Client: The target is the large ribosomal RNA subunit accumulation protein YceD, from a Betaproteobacteria bacterium: MTSTYDPRMLPLAAFARSGGQLPGSTPIADLPRLYAQSVDAAQEGEAHFHATGSERFDATGHPQVWLHVSGHCQLTLECQRCLRPARVGLDFERDFRFVANEALAAVEDEESEEDVLVFARQFDLLDLVEDELLMAMPLVPMHETCPVAPRFSVADANFDAAAPQPANPFAVLADLKRRPAAD

The starting minibinder is: FKSLSEKEEKFLENIEKFIEILKEIKKRNGGRKHRFRKKKRRLIKTIEERFDFKYSKKIQKELRELRRLN

Predicted starting complex, target first:
Amino acid sequence: MTSTYDPRMLPLAAFARSGGQLPGSTPIADLPRLYAQSVDAAQEGEAHFHATGSERFDATGHPQVWLHVSGHCQLTLECQRCLRPARVGLDFERDFRFVANEALAAVEDEESEEDVLVFARQFDLLDLVEDELLMAMPLVPMHETCPVAPRFSVADANFDAAAPQPANPFAVLADLKRRPAAD
Amino acid sequence: FKSLSEKEEKFLENIEKFIEILKEIKKRNGGRKHRFRKKKRRLIKTIEERFDFKYSKKIQKELRELRRLN
């Protein structure tokens, strides 16, 4: 039997109780907050996600609603090294537990490793995926290898050299401190 | 030496955009702060490592704003 769930109106309790799975994708254009970050809207494709529901029981035997959610996409961001568009991979994987109200969530969240959210009968999973992808954006987006040599100055050299880089911090230093033979 | 370069100006712009994104996520989640605590800490650390605070009041303002996003 093929399960069909609306990712914007996920029946959270039933999804968790049945151990449901929802793999899917959506155009990045349908994630307006993420789409607004793109510097080349015409290039954008889809965001991919996978949600797994589960019911777990606390120490007193009361049922808990859980989601395991992962997602990924490519987003076109401005490279902070050369200032031209760069395709940047975003990904996340996280556990969520749902409680009845904000007061409970605030208290239990301080004590848990997972994220504690307020339960909703019809849960907007895509809004959650969008939140997580937005939070996965690097502070300093960069090409692995820039198509154009960066403009160099003393302030830029100090700035870029000090920055932690998501992928290759030594490549940034090498480009800033000397002219590489490759452009 | 100039106090800021084109790259520093773009970096500051990205910080401001990211702060606004975090504020919006916080509002949509009922003001819940912990969901982005790790990302917020990484952002503060990156800013503190990259800038001499005495040269940029704007960066100091952004750091104060980030710290208030509990």
């Amino acid at each position: 039997m093929t399960s069909t769930y609306d990712p914007r109106m996920l029946p959270l309790a039933a999804f968790a109780r049945s151990g449901g799975q929802l793999p899917g994708s959506t155009p990045i254009a349908d994630l307006p907050r993420l789409y607004a970050q793109s510097v080349d809207a015409a290039q954008e494709g889809e965001a991919h996600f996978h949600a797994t529901g589960s019911e777990r029981f606390d120490a007193t035997g009361h049922p808990q609603v859980w989601l395991h959610v992962s997602g990924h996409c490519q987003l076109t961001l401005e490279c902070q090294r050369c200032l031209r568009p760069a395709r940047v991979g975003l990904d996340f994987e996280r556990d969520f537990r749902f409680v009845a109200n904000e007061a409970l969530a605030a208290v239990e969240d301080e004590e848990s490793e997972e994220d504690v959210l307020v339960f909703a009968r019809q849960f907007d999973l895509l809004d959650l995926v969008e939140d997580e992808l937005l939070m996965a954006m690097p502070l300093v987006p960069m090409h692995e290898t820039c198509p154009v040599a960066p403009r160099f100055s003393v302030a830029d050299a100090n700035f870029d050299a000090a920055a932690p880089q998501p992928a290759n911090p030594f490549a940034v230093l090498a480009d800033l401190k000397r002219r590489p033979a490759a452009d | 030496f100039k106090s800021l370069s084109e790259k520093e100006e773009k970096f500051l712009e990205n910080i401001e955009k990211f702060i606004e994104i975090l504020k919006e996520i916080k509002k949509r989640n009922g003001g819940r702060k912990h969901r982005f605590r790790k990302k917020k800490r990484r952002l503060i650390k990156t800013i503190e490592e990259r800038f001499d605070f005495k040269y940029s009041k704007k960066i100091q303002k952004e750091l104060r704003e980030l710290r208030r996003l509990n």

Consultant: Every structure and binding outcome here comes from computation, not measurement.

Client: The binder's F1 has no steady target contact. With F1→Y, is predicted binding stronger or weaker?

Consultant: Neither; it is comparable to before. Y1 finds no lasting partner either.

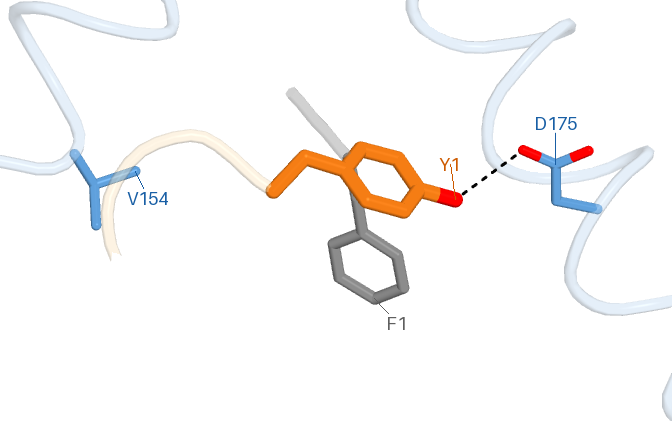
F1→Y near target V154 and D175, with the old side chain gray, the new one orange and target residues blue. These views use one predicted model apiece and draw its polar contacts as dashes; a bond that most other predictions lack is treated as absent in the text.

Client: N14 hydrogen-bonds to target Q80, T46 grazes target L139, and R50 rests on target V140. True or false: F1→D/N14→L/T46→I/R50→V strengthens predicted binding.

Consultant: False; it is essentially unchanged. The binder shifts, L14 meets target Q80, L139 and V140, and I46 reaches target L173, while D1 and V50 lack partners. Gains and losses may cancel.

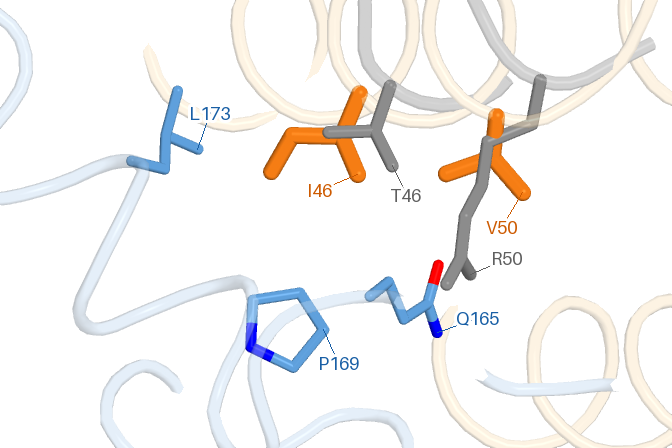
R50→V and T46→I near target Q165, P169 and L173, with the old binder overlaid on the new pose.

Client: F11 lies against target L139 and V140, and R32 brushes target E102. Gain, loss or no change from F11→Y/R32→Q?

Consultant: No predicted change. In a shifted pose, Y11 keeps only V140. Q32 hydrogen-bonds to the target's V118 backbone, but binder N29 loses its bond to target D131.

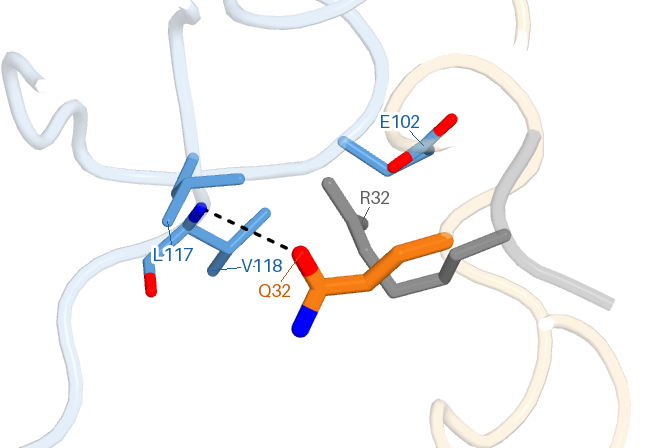
R32→Q near target E102, L117 and V118, with the old binder overlaid on the new pose.

Client: I21 sits against target Q37 and L134. Does I21→T leave binding intact?

Consultant: No, it is predicted to impair binding. T21 retains only L134. A smaller, more polar side chain probably covers this patch less well.

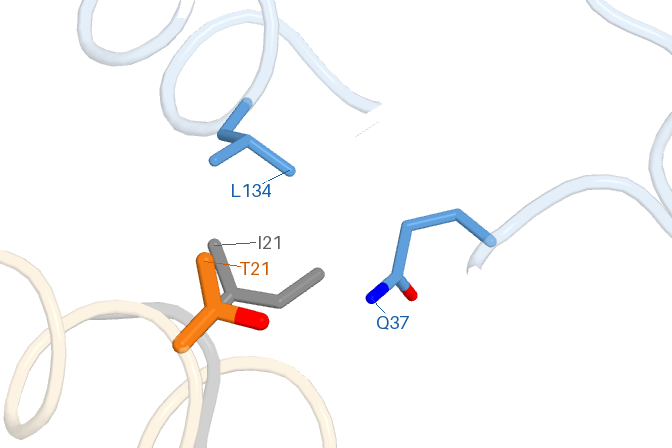
I21→T beside target Q37 and L134.

Client: K2 has no steady partner, and R32 brushes target E102. Would you call K2→L/R32→Q stronger or weaker?

Consultant: Stronger in the predictions, so this mutant becomes the parent. The pose shifts, with L2 against target L83 and Q32 against target E102. The new hydrophobic contact may help, though neither replacement is tested alone.

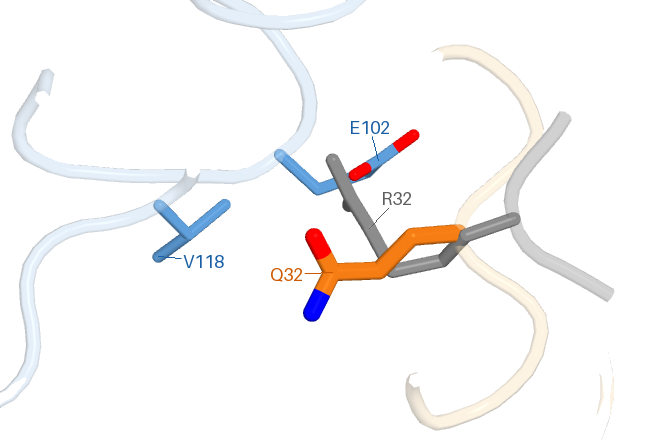
R32→Q near target E102 and V118, with the old binder overlaid on the new pose.

Client: R35 now touches target L117 and forms a salt bridge with target D131. True or false: R35→Y strengthens predicted binding.

Consultant: True, it improves, and Y35 is carried forward. Its ring lies against target D115 and L117, and it hydrogen-bonds to target E132. Tyrosine likely suits this mixed surface by offering both a nonpolar face and a hydroxyl.

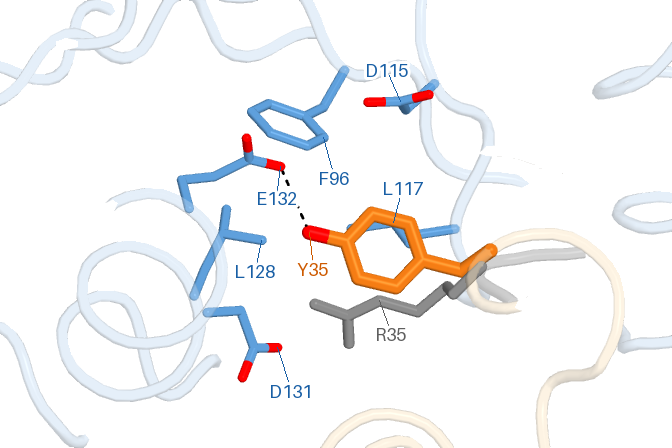
R35→Y among target F96, D115, L117, L128, D131 and E132.

Client: K10 and R37 form salt bridges with target E78 and E110, respectively. L22 touches target M135, and H34 contacts target E102, A105, A106, D109 and V116. Gain, loss or no change from K10→E/L22→F/H34→F/R37→D?

Consultant: A large predicted loss, leaving no reliable binding pose to inspect. Placing acids opposite target glutamates could cause repulsion, but the new rings might also fit poorly.

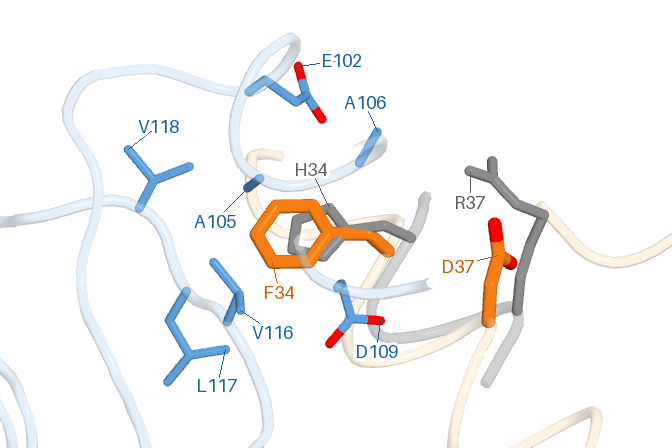
H34→F and R37→D, with target E102, A105, A106, D109 and V116 to V118.

Client: L43 only skims target L139. Does L43→A leave binding intact?

Consultant: No, modelled binding weakens. A43 just reaches target M135, while binder F18 loses target M137 and binder R37 loses its salt bridge. Leucine may support the surrounding interface despite its light contact.

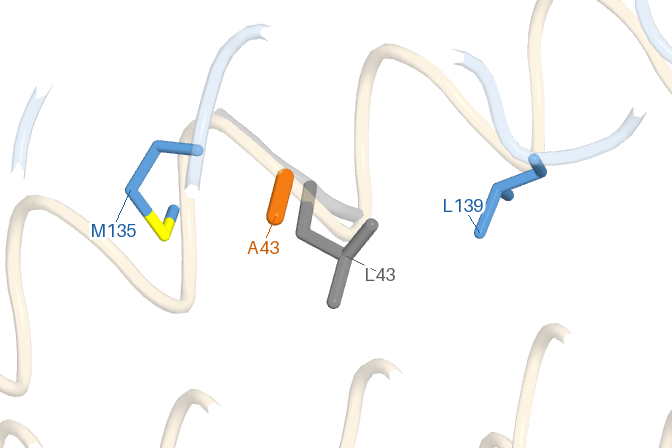
L43→A near target M135 and L139.

Client: In this parent, F1 rests on target P150. Is F1→T stronger or weaker?

Consultant: Neither, by prediction. T1 gives up that contact, which suggests it contributes little.

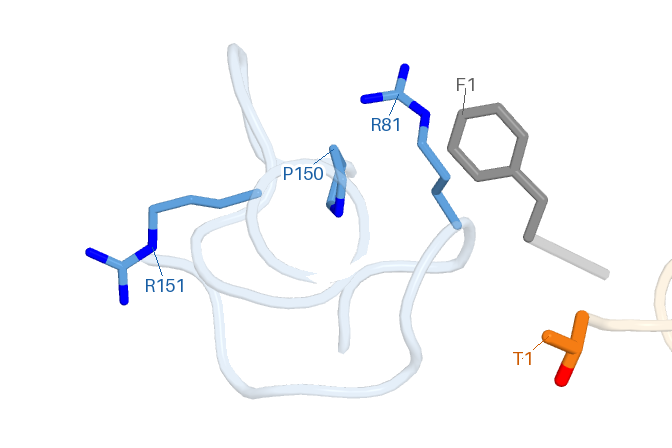
F1→T near target R81, P150 and R151.

Client: K38 forms salt bridges with target D109 and D115, and R42 with target E132, close to target R94. E6 and K45 lack steady partners. True or false: E6→D/K38→M/R42→K/K45→R strengthens predicted binding.

Consultant: False; it stays about level. M38 still touches D109 and D115, K42 remains near R94, and D6 and R45 stay free. Those salt bridges vanish, so they seem dispensable in this combination.

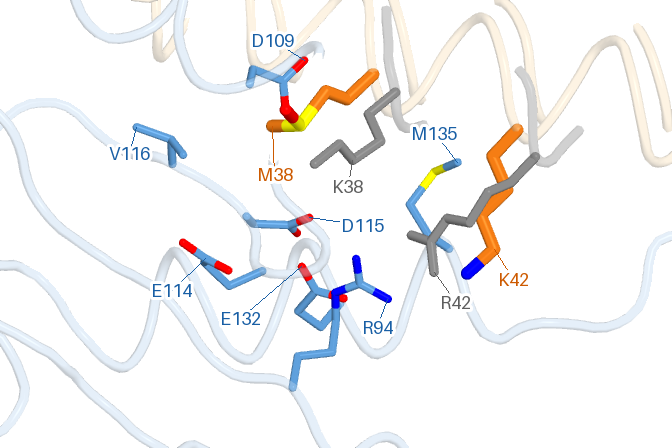
K38→M and R42→K near target R94, D109, D115 and E132.

Client: K17 grazes target Q37, and F18 lies against target M137 and L139. Gain, loss or no change from K17→S/F18→Y?

Consultant: A predicted loss. S17 hydrogen-bonds to Q37, and Y18 to the M137 backbone while keeping its packing, though binder K38 loses a bond to the target's D109 backbone. The contacts don't clearly explain the drop. Burying polar groups may cost more than the new bonds return.

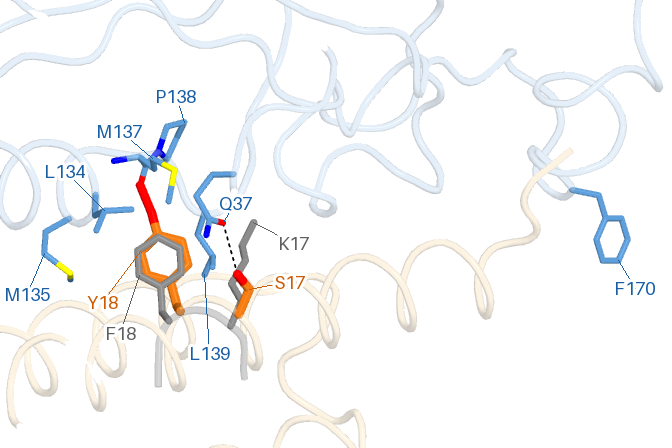
F18→Y and K17→S near target Q37, M137, P138 and L139.

Client: I25 touches target D131 and M135, K33's backbone bonds to target E102, R37 pairs with target E110, and I47 brushes target L139. Does I25→Q/K33→A/R37→Y/I47→V leave binding intact?

Consultant: Yes, essentially untouched in the model. Q25 trades M135 for a hydrogen bond to the D131 backbone, and Y37 has no partner. V47 still brushes L139, and A33 keeps the backbone bond, which needs no particular side chain.

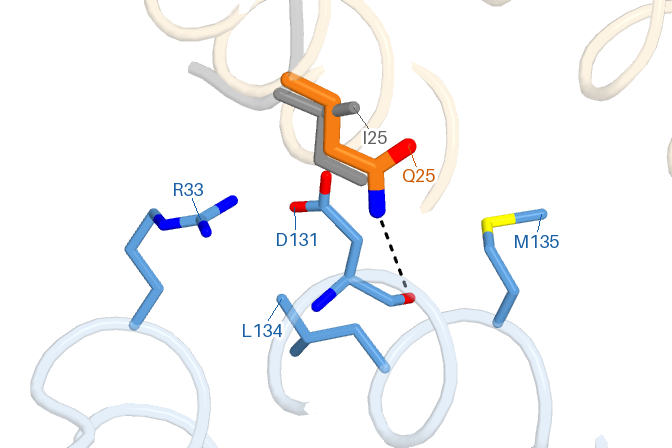
I25→Q among target R33, D131, L134 and M135.

Client: K39 touches target M135 and pairs with target E132, near target R94. Is K39→Q stronger or weaker?

Consultant: Much stronger, the predictions say, making this the new parent. Q39 keeps M135 and hydrogen-bonds to E132, and binder Y35 gains target F96. A neutral amide probably satisfies E132 without being repelled by the positive R94.

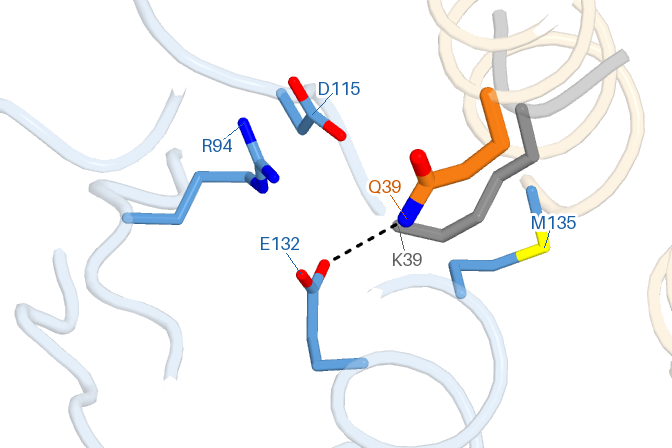
K39→Q among target R94, D115, E132 and M135.

Client: F1 grazes target R81 and F152, and K10 contacts target E78 and Q80. H34 meets target A105, E108, E110 and V116, and R50 rests on target V140. True or false: F1→G/K10→F/H34→V/R50→Y strengthens predicted binding.

Consultant: True, and all four are kept. In a shifted pose, F10 lies against target Q80, V140 and M142, and Y50 against target L139 and V140. V34 keeps only A105, and G1 is free. The rings plausibly cover this hydrophobic loop better, but no replacement can be credited individually.

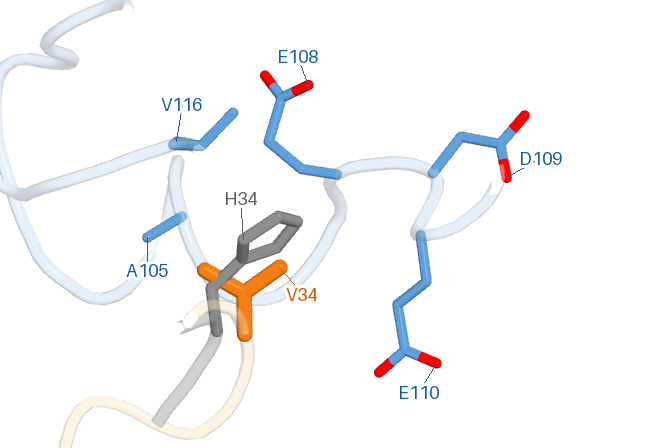
H34→V near target A105, E108, D109, E110 and V116.

Client: N14 hydrogen-bonds to target Q80. Gain, loss or no change from N14→F?

Consultant: A large predicted loss. F14 touches target Q80, L139 and P141, but the binder shifts, and its L2 and F10 lose target M142. Leucine here was tolerated in an earlier combination, so the ring's bulk may matter more than the missing hydrogen bond.

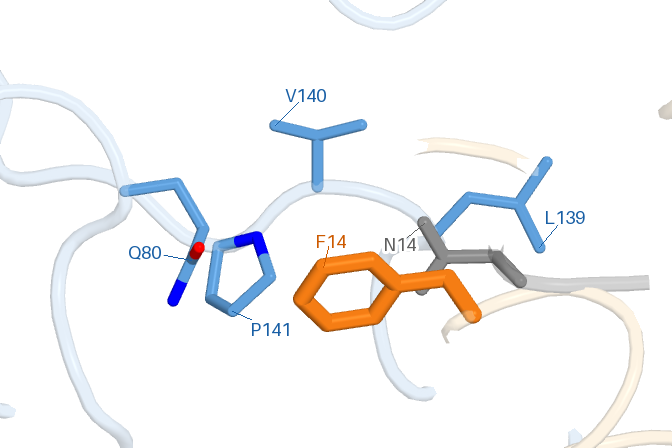
N14→F near target Q80, L139, V140 and P141.

Client: Which design is best overall?

Consultant: The parent carrying F1→G/K2→L/K10→F/R32→Q/H34→V/R35→Y/K39→Q/R50→Y, predicted to bind far better than the start: GLSLSEKEEFFLENIEKFIEILKEIKKRNGGQKVYFRKQKRRLIKTIEEYFDFKYSKKIQKELRELRRLN

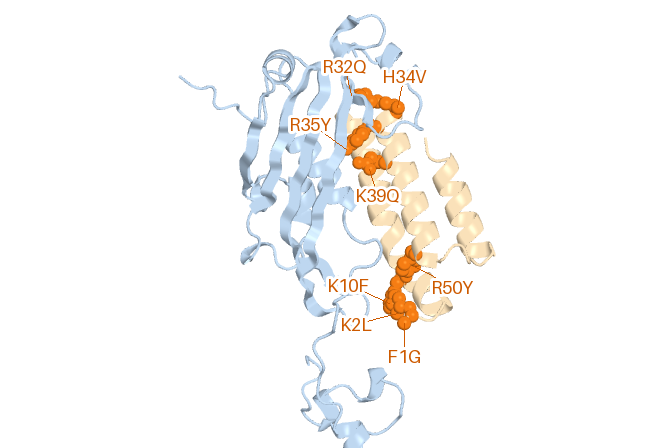
The final complex, with the target pale blue, the binder pale orange and the changed side chains as orange spheres.

Client: What does this target want from a binder?

Consultant: The predictions favor hydrophobic cover from target L134 to M142, supplied by binder L2, F10, F11, F18, I21, L22, I47 and Y50, with L43 in apparent support. Around target E132, they favor uncharged hydrogen-bonding side chains: tyrosine at binder position 35 and glutamine at 39, the best-isolated gains. Binder N14 and N29 add hydrogen bonds to target Q80 and D131, while position 1 tolerates varied side chains.

They disfavor threonine at 21, alanine at 43, lysine at 39 and a bulky ring at 14. Less certainly, since these come only in combinations, they argue against acids at 10 and 37 and against pairing serine at 17 with tyrosine at 18.